How does an antibody grip a helical surface where charged, polar and oily side chains lie side by side? Covering a charge costs it its surrounding water, so each patch needs a suitable partner. That is the problem posed by this site on the TnpV protein from Bacillota. All structures and binding changes here are computed, and none comes from an experiment.

Target sequence: MNNPNSPNLTYREIDGLLYPNLNISNKAKVDQQPLGRYGRMAMSYLRDNHPQRFQILLMQGILMETLHNAEQEALERMEQMTEQLLRLRPMPKTDDTLERTRHLNQIKSTAEELVLNDIVLKPR

Starting antibody Fv, numbered sequentially along each chain: VH: QVQLVQSGAEVKKPGSSVKVSCKASGGNFRRLKIHWVRQAPGQGLEWMGIIKLWLNHTYYNQRFKGRVTITADESTSTAYMELSSLRSEDTAVYYCAREESSDTGEPQKIVWGQGTLVTVSS VL: DIVMTQTPLSLSVTPGQPASISCRSSQSVVNKIGVNELHWYLQKPGQSPQLLIYEASNRASGVPDRFSGSGSGTDFTLKISRVEAEDVGVYYCMQSLEYPYTFGQGTKLEIK

Backbone model:
């Protein structure tokens, strides 16, 4: 467990800039992991379209937590919508691997479009 | 053979904490979502929070204002709910419930634990 | 929070007769793909809750076909076509559209 009152700060690099690390309990372990695809898209969107908000979150030390939460929400919503869409549009009953793969890809593409618009590419 | 088995009943004093365990058997632990729900005597159901094991992410009902902590131990396939700063109003049966996701559109499966009575009295 | 309101709160039914329970949400529980995030649970005396109906109208595994769910948006109904003694308990609706998930107050079903 890290001591949040330590006088010796560590730093991390984001996009070529150094930022101080903030210590958080068990939740911080997830927040320190590399961002996945959705987290990186959310970061780029926020940095490019809401740069003042990006700087505020960074200076408050909550940027990575915010991006990981967006990524986790996106991944959960992808799973949920994929399942619901498969109930609405069931897998074809066939042994043709290509047909089944096409169907699943269509389902996931539909879910991803909604997740990107609703969760990933949003101001925070 | 999917099961959730919870720890036994507890009697606690106000101001203390309780940690209820919920051991999952059968299925794939990492694919589970585990909810915690409580029910005060003669009352309805109240959702407390969830842990999503695949994402290692938790969400809490803000009604509990940081008094609840939900964790999991993959090596023992066990989820935990800890409620701190107990009050008499926290006397309830505490349930865990597991939800397992499927990419294939199969019917939703939800399995509940047997419940754990926590009594808070001085 | 989305408030879920059930009516009636108590129901006495003669065996073999139908029963109907209403659930209304304070806002729509339909998600972006048109799925109603509304579920029904039964808690039999002395037991844990069990899922009856998910996504407004789909019966969970092992649930008899005398149970049916209907509705969309904010207004939902659980129907039991012929009540049996084993159906005694408290019925809850629940929404899973947004956190925190919320239950209705419950409807106690008893046999006359």
């Amino acid at each position: 467990m890290n001591n949040p009152n330590s006088p010796n700060l560590t730093y991390r690099e984001i996009d070529g800039l150094l930022y101080p690390n903030l210590n958080i309990s068990n939740k911080a372990k997830v927040d320190q992991q590399p961002l996945g695809r959705y987290g990186r898209m959310a970061m780029s969107y926020l940095r490019d379209n809401h740069p003042q908000r990006f700087q505020i979150l960074l200076m408050q030390g909550i940027l990575m937590e915010t991006l990981h939460n967006a990524e986790q929400e996106a991944l959960e919503r992808m799973e949920q919508m994929t399942e619901q869409l498969l109930r609405l549009r069931p897998m074809p009953k066939t042994d043709d691997t290509l047909e089944r793969t096409r169907h699943l890809n269509q389902i996931k593409s539909t879910a991803e479009e909604l997740v990107l618009n609703d969760i990933v590419l949003k101001p925070r | 053979q999917v099961q959730l088995v919870q720890s036994g009943a507890e009697v606690k004093k106000p101001g203390s904490s309780v940690k209820v365990s919920c051991k999952a058997s059968g299925g794939n632990f990492r694919r589970l979502k585990i909810h915690w729900v409580r029910q005060a005597p003669g009352q309805g159901l109240e959702w407390m929070g969830i842990i999503k094991l695949w994402l290692n992410h938790t969400y809490y009902n803000q009604r509990f204002k940081g008094r609840v902590t939900i964790t999991a131990d993959e090596s023992t396939s066990t989820a935990y709910m800890e409620l701190s700063s107990l009050r008499s109003e926290d006397t309830a049966v505490y349930y865990c419930a597991r939800e397992e996701s499927s990419d294939t559109g199969e019917p939703q499966k939800i399995v509940w634990g047997q419940g754990t009575l926590v009594t808070v009295s001085s | 929070d989305i408030v879920m309101t059930q009516t009636p709160l108590s129901l006495s039914v003669t065996p073999g007769q139908p029963a109907s329970i209403s659930c209304r949400s304070s806002q729509s529980v339909v998600n972006k793909i048109g799925v109603n995030e509304l579920h029904w649970y039964l808690q039999k005396p002395g037991q844990s809750p069990q899922l009856l109906i998910y996504e407004a109208s789909n019966r969970a595994s092992g649930v008899p076909d005398r149970f049916s769910g209907s509705g969309s948006g904010t207004d939902f109904t659980l129907k039991i076509s012929r009540v049996e003694a084993e159906d005694v308990g408290v019925y809850y609706c629940m929404q899973s559209l947004e956190y925190p998930y919320t239950f209705g107050q419950g409807t106690k079903l008893e046999i006359k």

Q: What happens with heavy-chain K33R and H57R plus light-chain K32P? K33 grazes target E76 and E79, H57 hydrogen-bonds to target Q72, and K32 forms a salt bridge with target D118.

A: Predicted binding is essentially unchanged, so the starting design stays. In a shifted pose, R33 pairs with target E79 and E83, R57 touches Q72 without the hydrogen bond, and P32 trades the D118 bridge for contact with target M81. Gains and losses may cancel.

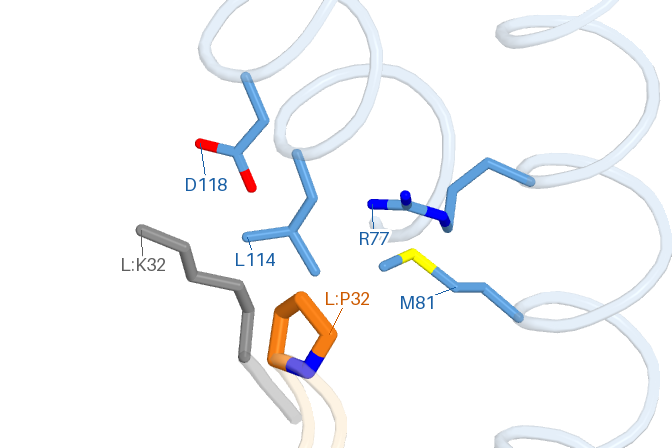
Light-chain K32P near target M81 and D118, with the old side chain gray, the new one orange and target residues blue. These views use one predicted model apiece and draw its polar contacts as dashes; the description keeps to bonds found in a majority of the models.

Q: What about heavy-chain L55F, where leucine rests against target Q72 and L75?

A: The substitution is predicted to be tolerated, without benefit, and is not kept. The pose shifts and the ring also reaches target E76, an added contact that apparently earns little here.

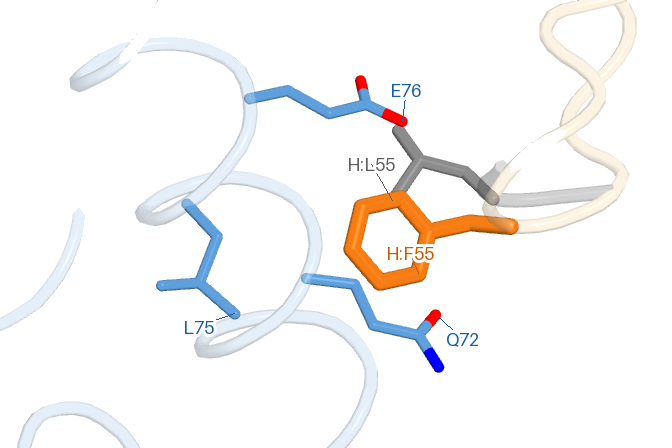
Heavy-chain L55F beside target Q72, L75 and E76, with the old binder overlaid on the new pose.

Q: Light-chain E55 hydrogen-bonds to target Q84 and pairs with target R87. How does E55Y fare?

A: Computed binding goes down, and glutamate stays. The mutant cannot be placed reliably, but tyrosine lacks the charge to pair with R87, which is a plausible cause.

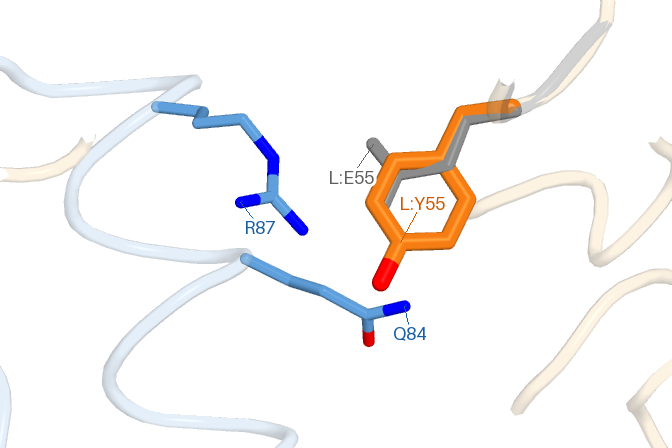
Light-chain E55Y overlaid on the earlier pose, beside target Q84 and R87.

Q: Heavy-chain W54 only brushes target L75 and E79. What does W54R do?

A: This mutant is expected to be a stronger binder and becomes the best design so far. The pose shifts, and R54 forms a salt bridge with E79. A flexible, positive side chain probably suits this acidic patch better than a bulky ring making little contact.

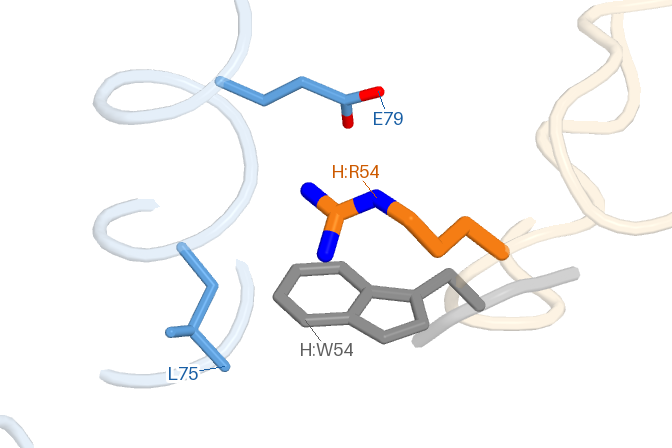
Heavy-chain W54R beside target L75 and E79.

Q: What if heavy-chain G105E joins light-chain N31S and E55Y? G105 skims target L86 and R87, N31 hydrogen-bonds to target Q84, and E55 pairs with R87.

A: Predicted binding is greatly reduced, and all three are dropped. No dependable pose emerges. Disturbing the polar contacts to Q84 and R87 may contribute, but the loss cannot be divided among the substitutions.

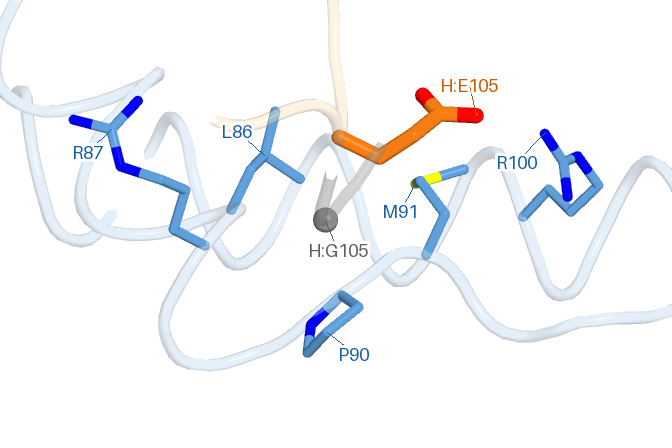
Heavy-chain G105E overlaid on the earlier pose, near target L86, R87 and M91.

Q: Heavy-chain D103 makes glancing contact with target L86 and M91. What comes of D103M?

A: Computed binding holds about level, so aspartate remains. Methionine only grazes those residues and target L104, perhaps burying too little surface to matter.

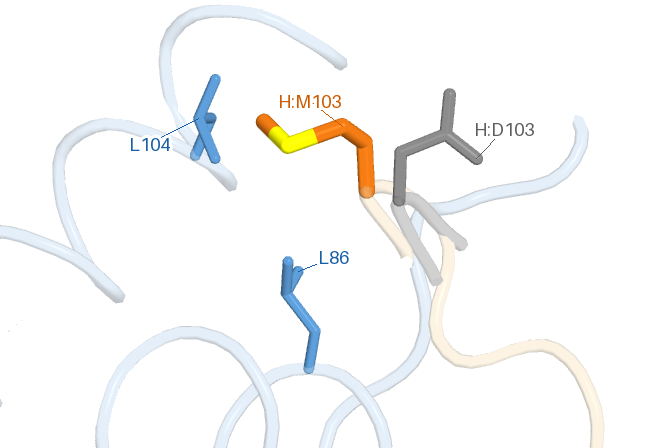
Heavy-chain D103M near target L86 and L104, with the old binder overlaid on the new pose.

Q: How does heavy-chain L55F behave with W54R in place? The leucine now lies against target L75 and E76.

A: The mutant is predicted to bind more tightly and is carried forward. F55 covers target L75, E76 and E79, while heavy-chain K52 gains contact with E76. The pose adopted after W54R may let the broad ring fit better against leucine and the carbon stems of the glutamates.

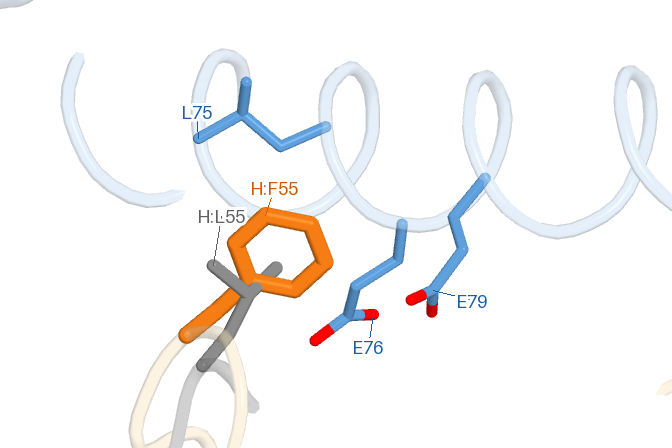
Heavy-chain L55F beside target L75, E76 and E79.

Q: And heavy-chain D103M on this new background, where aspartate still just skims target L86 and M91?

A: Predicted binding is improved, giving a new best design so far. M103 now settles against target E79 and T82, and heavy-chain F55 reaches target Q72. Heavy-chain K33 and K52 lose their salt bridges to target E83 and E76, respectively. Closer packing may outweigh those losses.

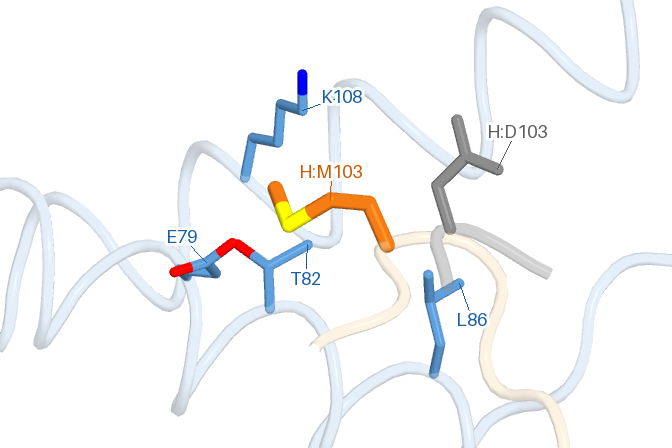
Heavy-chain D103M among target E79, T82, L86 and K108.

Q: What follows from heavy-chain K33R, H57R and Q108V together? K33 has no steady partner, H57 touches and hydrogen-bonds to target Q72 and E76, and Q108 grazes target R87.

A: The combination is predicted to be advantageous, and all three are kept. R33 bridges to target E79 and E83. R57 hydrogen-bonds to target N69, touches Q72 and pairs with E76, while V108 leans on R87. Among other adjustments, heavy-chain K52 regains its E76 bridge. Better charge matching is a likely contributor, though no single substitution can take the credit.

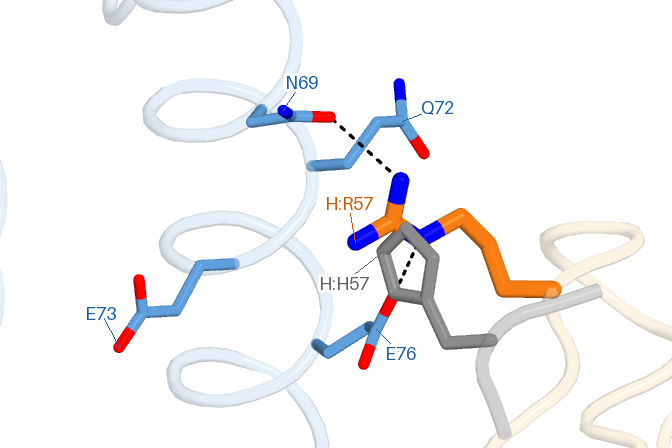
Heavy-chain H57R near target N69, Q72, E73 and E76.

Q: Heavy-chain S101 touches and hydrogen-bonds to target E79. What is the effect of S101P?

A: Predicted binding is about the same, and serine stays. Proline still touches E79 without the hydrogen bond. Heavy-chain S102 loses its backbone bond to target E83, and heavy-chain E99 comes near that like charge. Light-chain V35 gains contact with target L88, but the contacts do not clearly explain the even result.

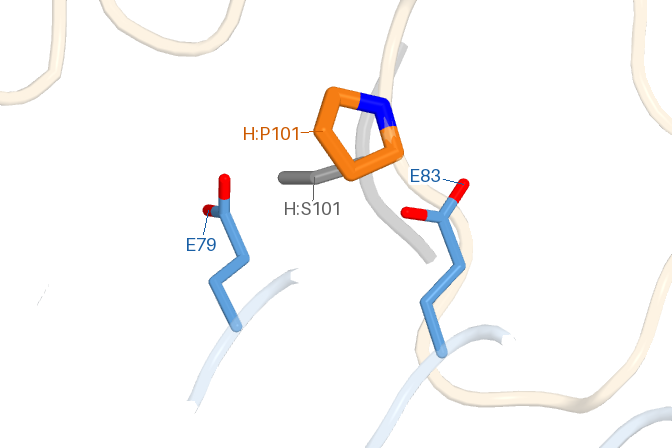
Heavy-chain S101P beside target E79 and E83.

Q: Heavy-chain F55 lies across target L75, E76 and E79. How does F55K compare?

A: It is expected to be a weaker binder, so phenylalanine is retained. Lysine merely brushes target Q72 and forms no salt bridge, and heavy-chain M103 loses contact with target L86. This position seems to need hydrophobic bulk despite the acids nearby.

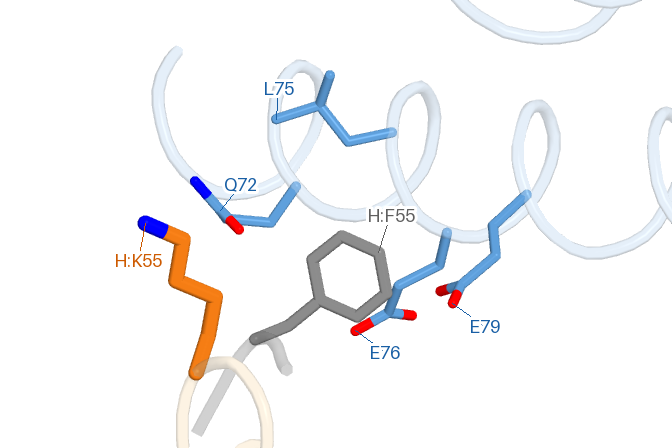
Heavy-chain F55K near target Q72, L75, E76 and E79.

Q: Heavy-chain S102 makes a backbone hydrogen bond to target E83. What does S102H change?

A: Computed binding hardly moves, and the substitution is not adopted. Histidine only skims E83, and heavy-chain M103 slips off target L86. As with S101P, that backbone bond appears dispensable.

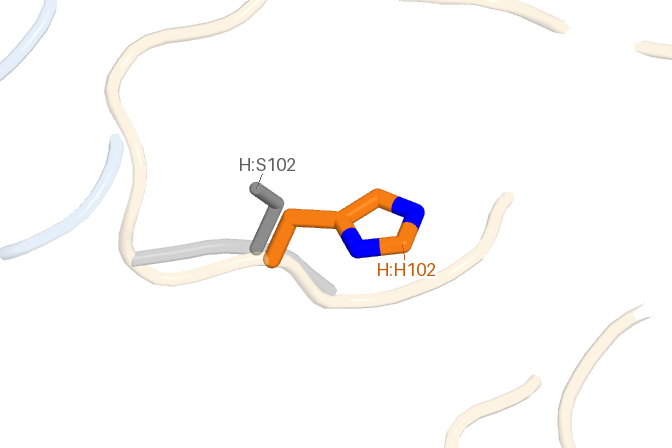
Heavy-chain S102H, with no target residue close enough to be drawn.

Q: Heavy-chain M103 now rests on target T82 and L86. What happens with M103E?

A: It is predicted to be tolerated, with no gain, so methionine stays. Glutamate forms a salt bridge with target K108, while light-chain I33 loses contact with target L114. The new charge pair may compensate for the lost packing.

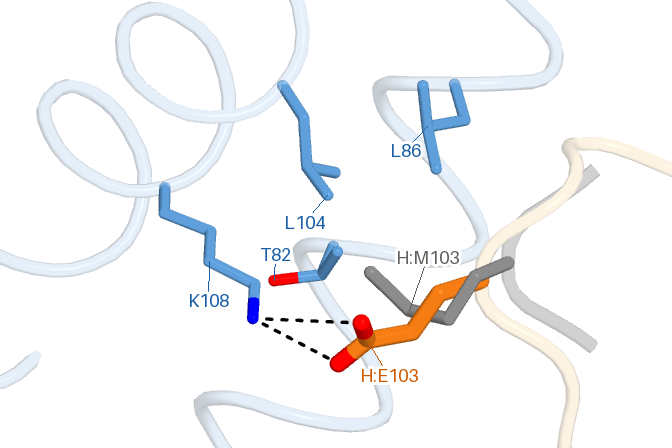
Heavy-chain M103E among target T82, L86, L104 and K108.

Q: Heavy-chain R57 engages target N69, Q72 and E76. Where does R57L lead?

A: The mutant is predicted to bind more weakly and is set aside. Leucine touches target Q72, E73 and E76 but supplies neither the hydrogen bond nor the salt bridge. Heavy-chain Y59 also lets go of E76, and heavy-chain M103 of target L86. Packing alone seems a poor replacement at this polar spot.

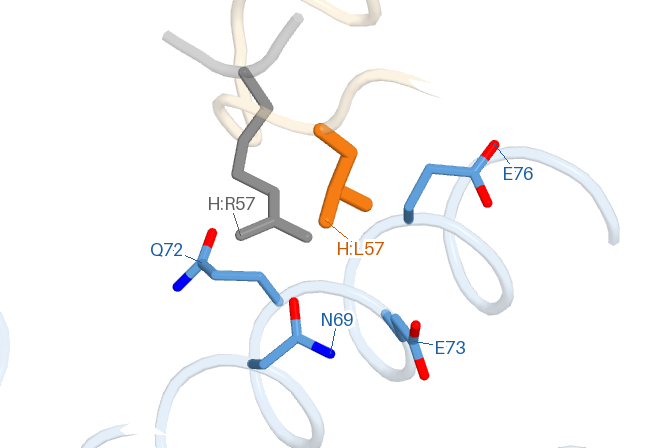
Heavy-chain R57L near target N69, Q72, E73 and E76.

The best design overall carries heavy-chain K33R, W54R, L55F, H57R, D103M and Q108V. It is predicted to bind far more tightly than the start, with a confidently modelled interface.

Final sequence: VH: QVQLVQSGAEVKKPGSSVKVSCKASGGNFRRLRIHWVRQAPGQGLEWMGIIKLRFNRTYYNQRFKGRVTITADESTSTAYMELSSLRSEDTAVYYCAREESSMTGEPVKIVWGQGTLVTVSS VL: DIVMTQTPLSLSVTPGQPASISCRSSQSVVNKIGVNELHWYLQKPGQSPQLLIYEASNRASGVPDRFSGSGSGTDFTLKISRVEAEDVGVYYCMQSLEYPYTFGQGTKLEIK

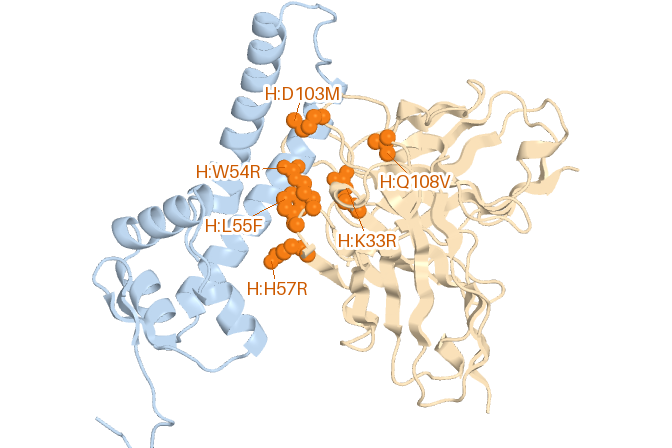
The final complex, with the target pale blue, the binder pale orange and side chains that differ from the start as orange spheres.

Against this target, the predictions favor positive side chains at heavy-chain 33, 52, 54 and 57, facing target E76, E79 and E83. Single substitutions support arginine at 54 and 57, whereas R33 appears only in combinations and K52 is never varied. Heavy-chain 55 favors a hydrophobic side chain, with phenylalanine ahead once R54 is present. Heavy-chain 103 accepts either methionine against target T82 and L86 or glutamate reaching target K108, and heavy-chain 101 and 102 allow some change.

In the modelled complex, light-chain N31, E37 and E55 supply polar partners for target Q80, Q84 and R87, and light-chain K32 pairs with target D118. The predictions argue against lysine at heavy-chain 55, leucine at heavy-chain 57 and tyrosine at light-chain 55, especially when that tyrosine comes with heavy-chain G105E and light-chain N31S.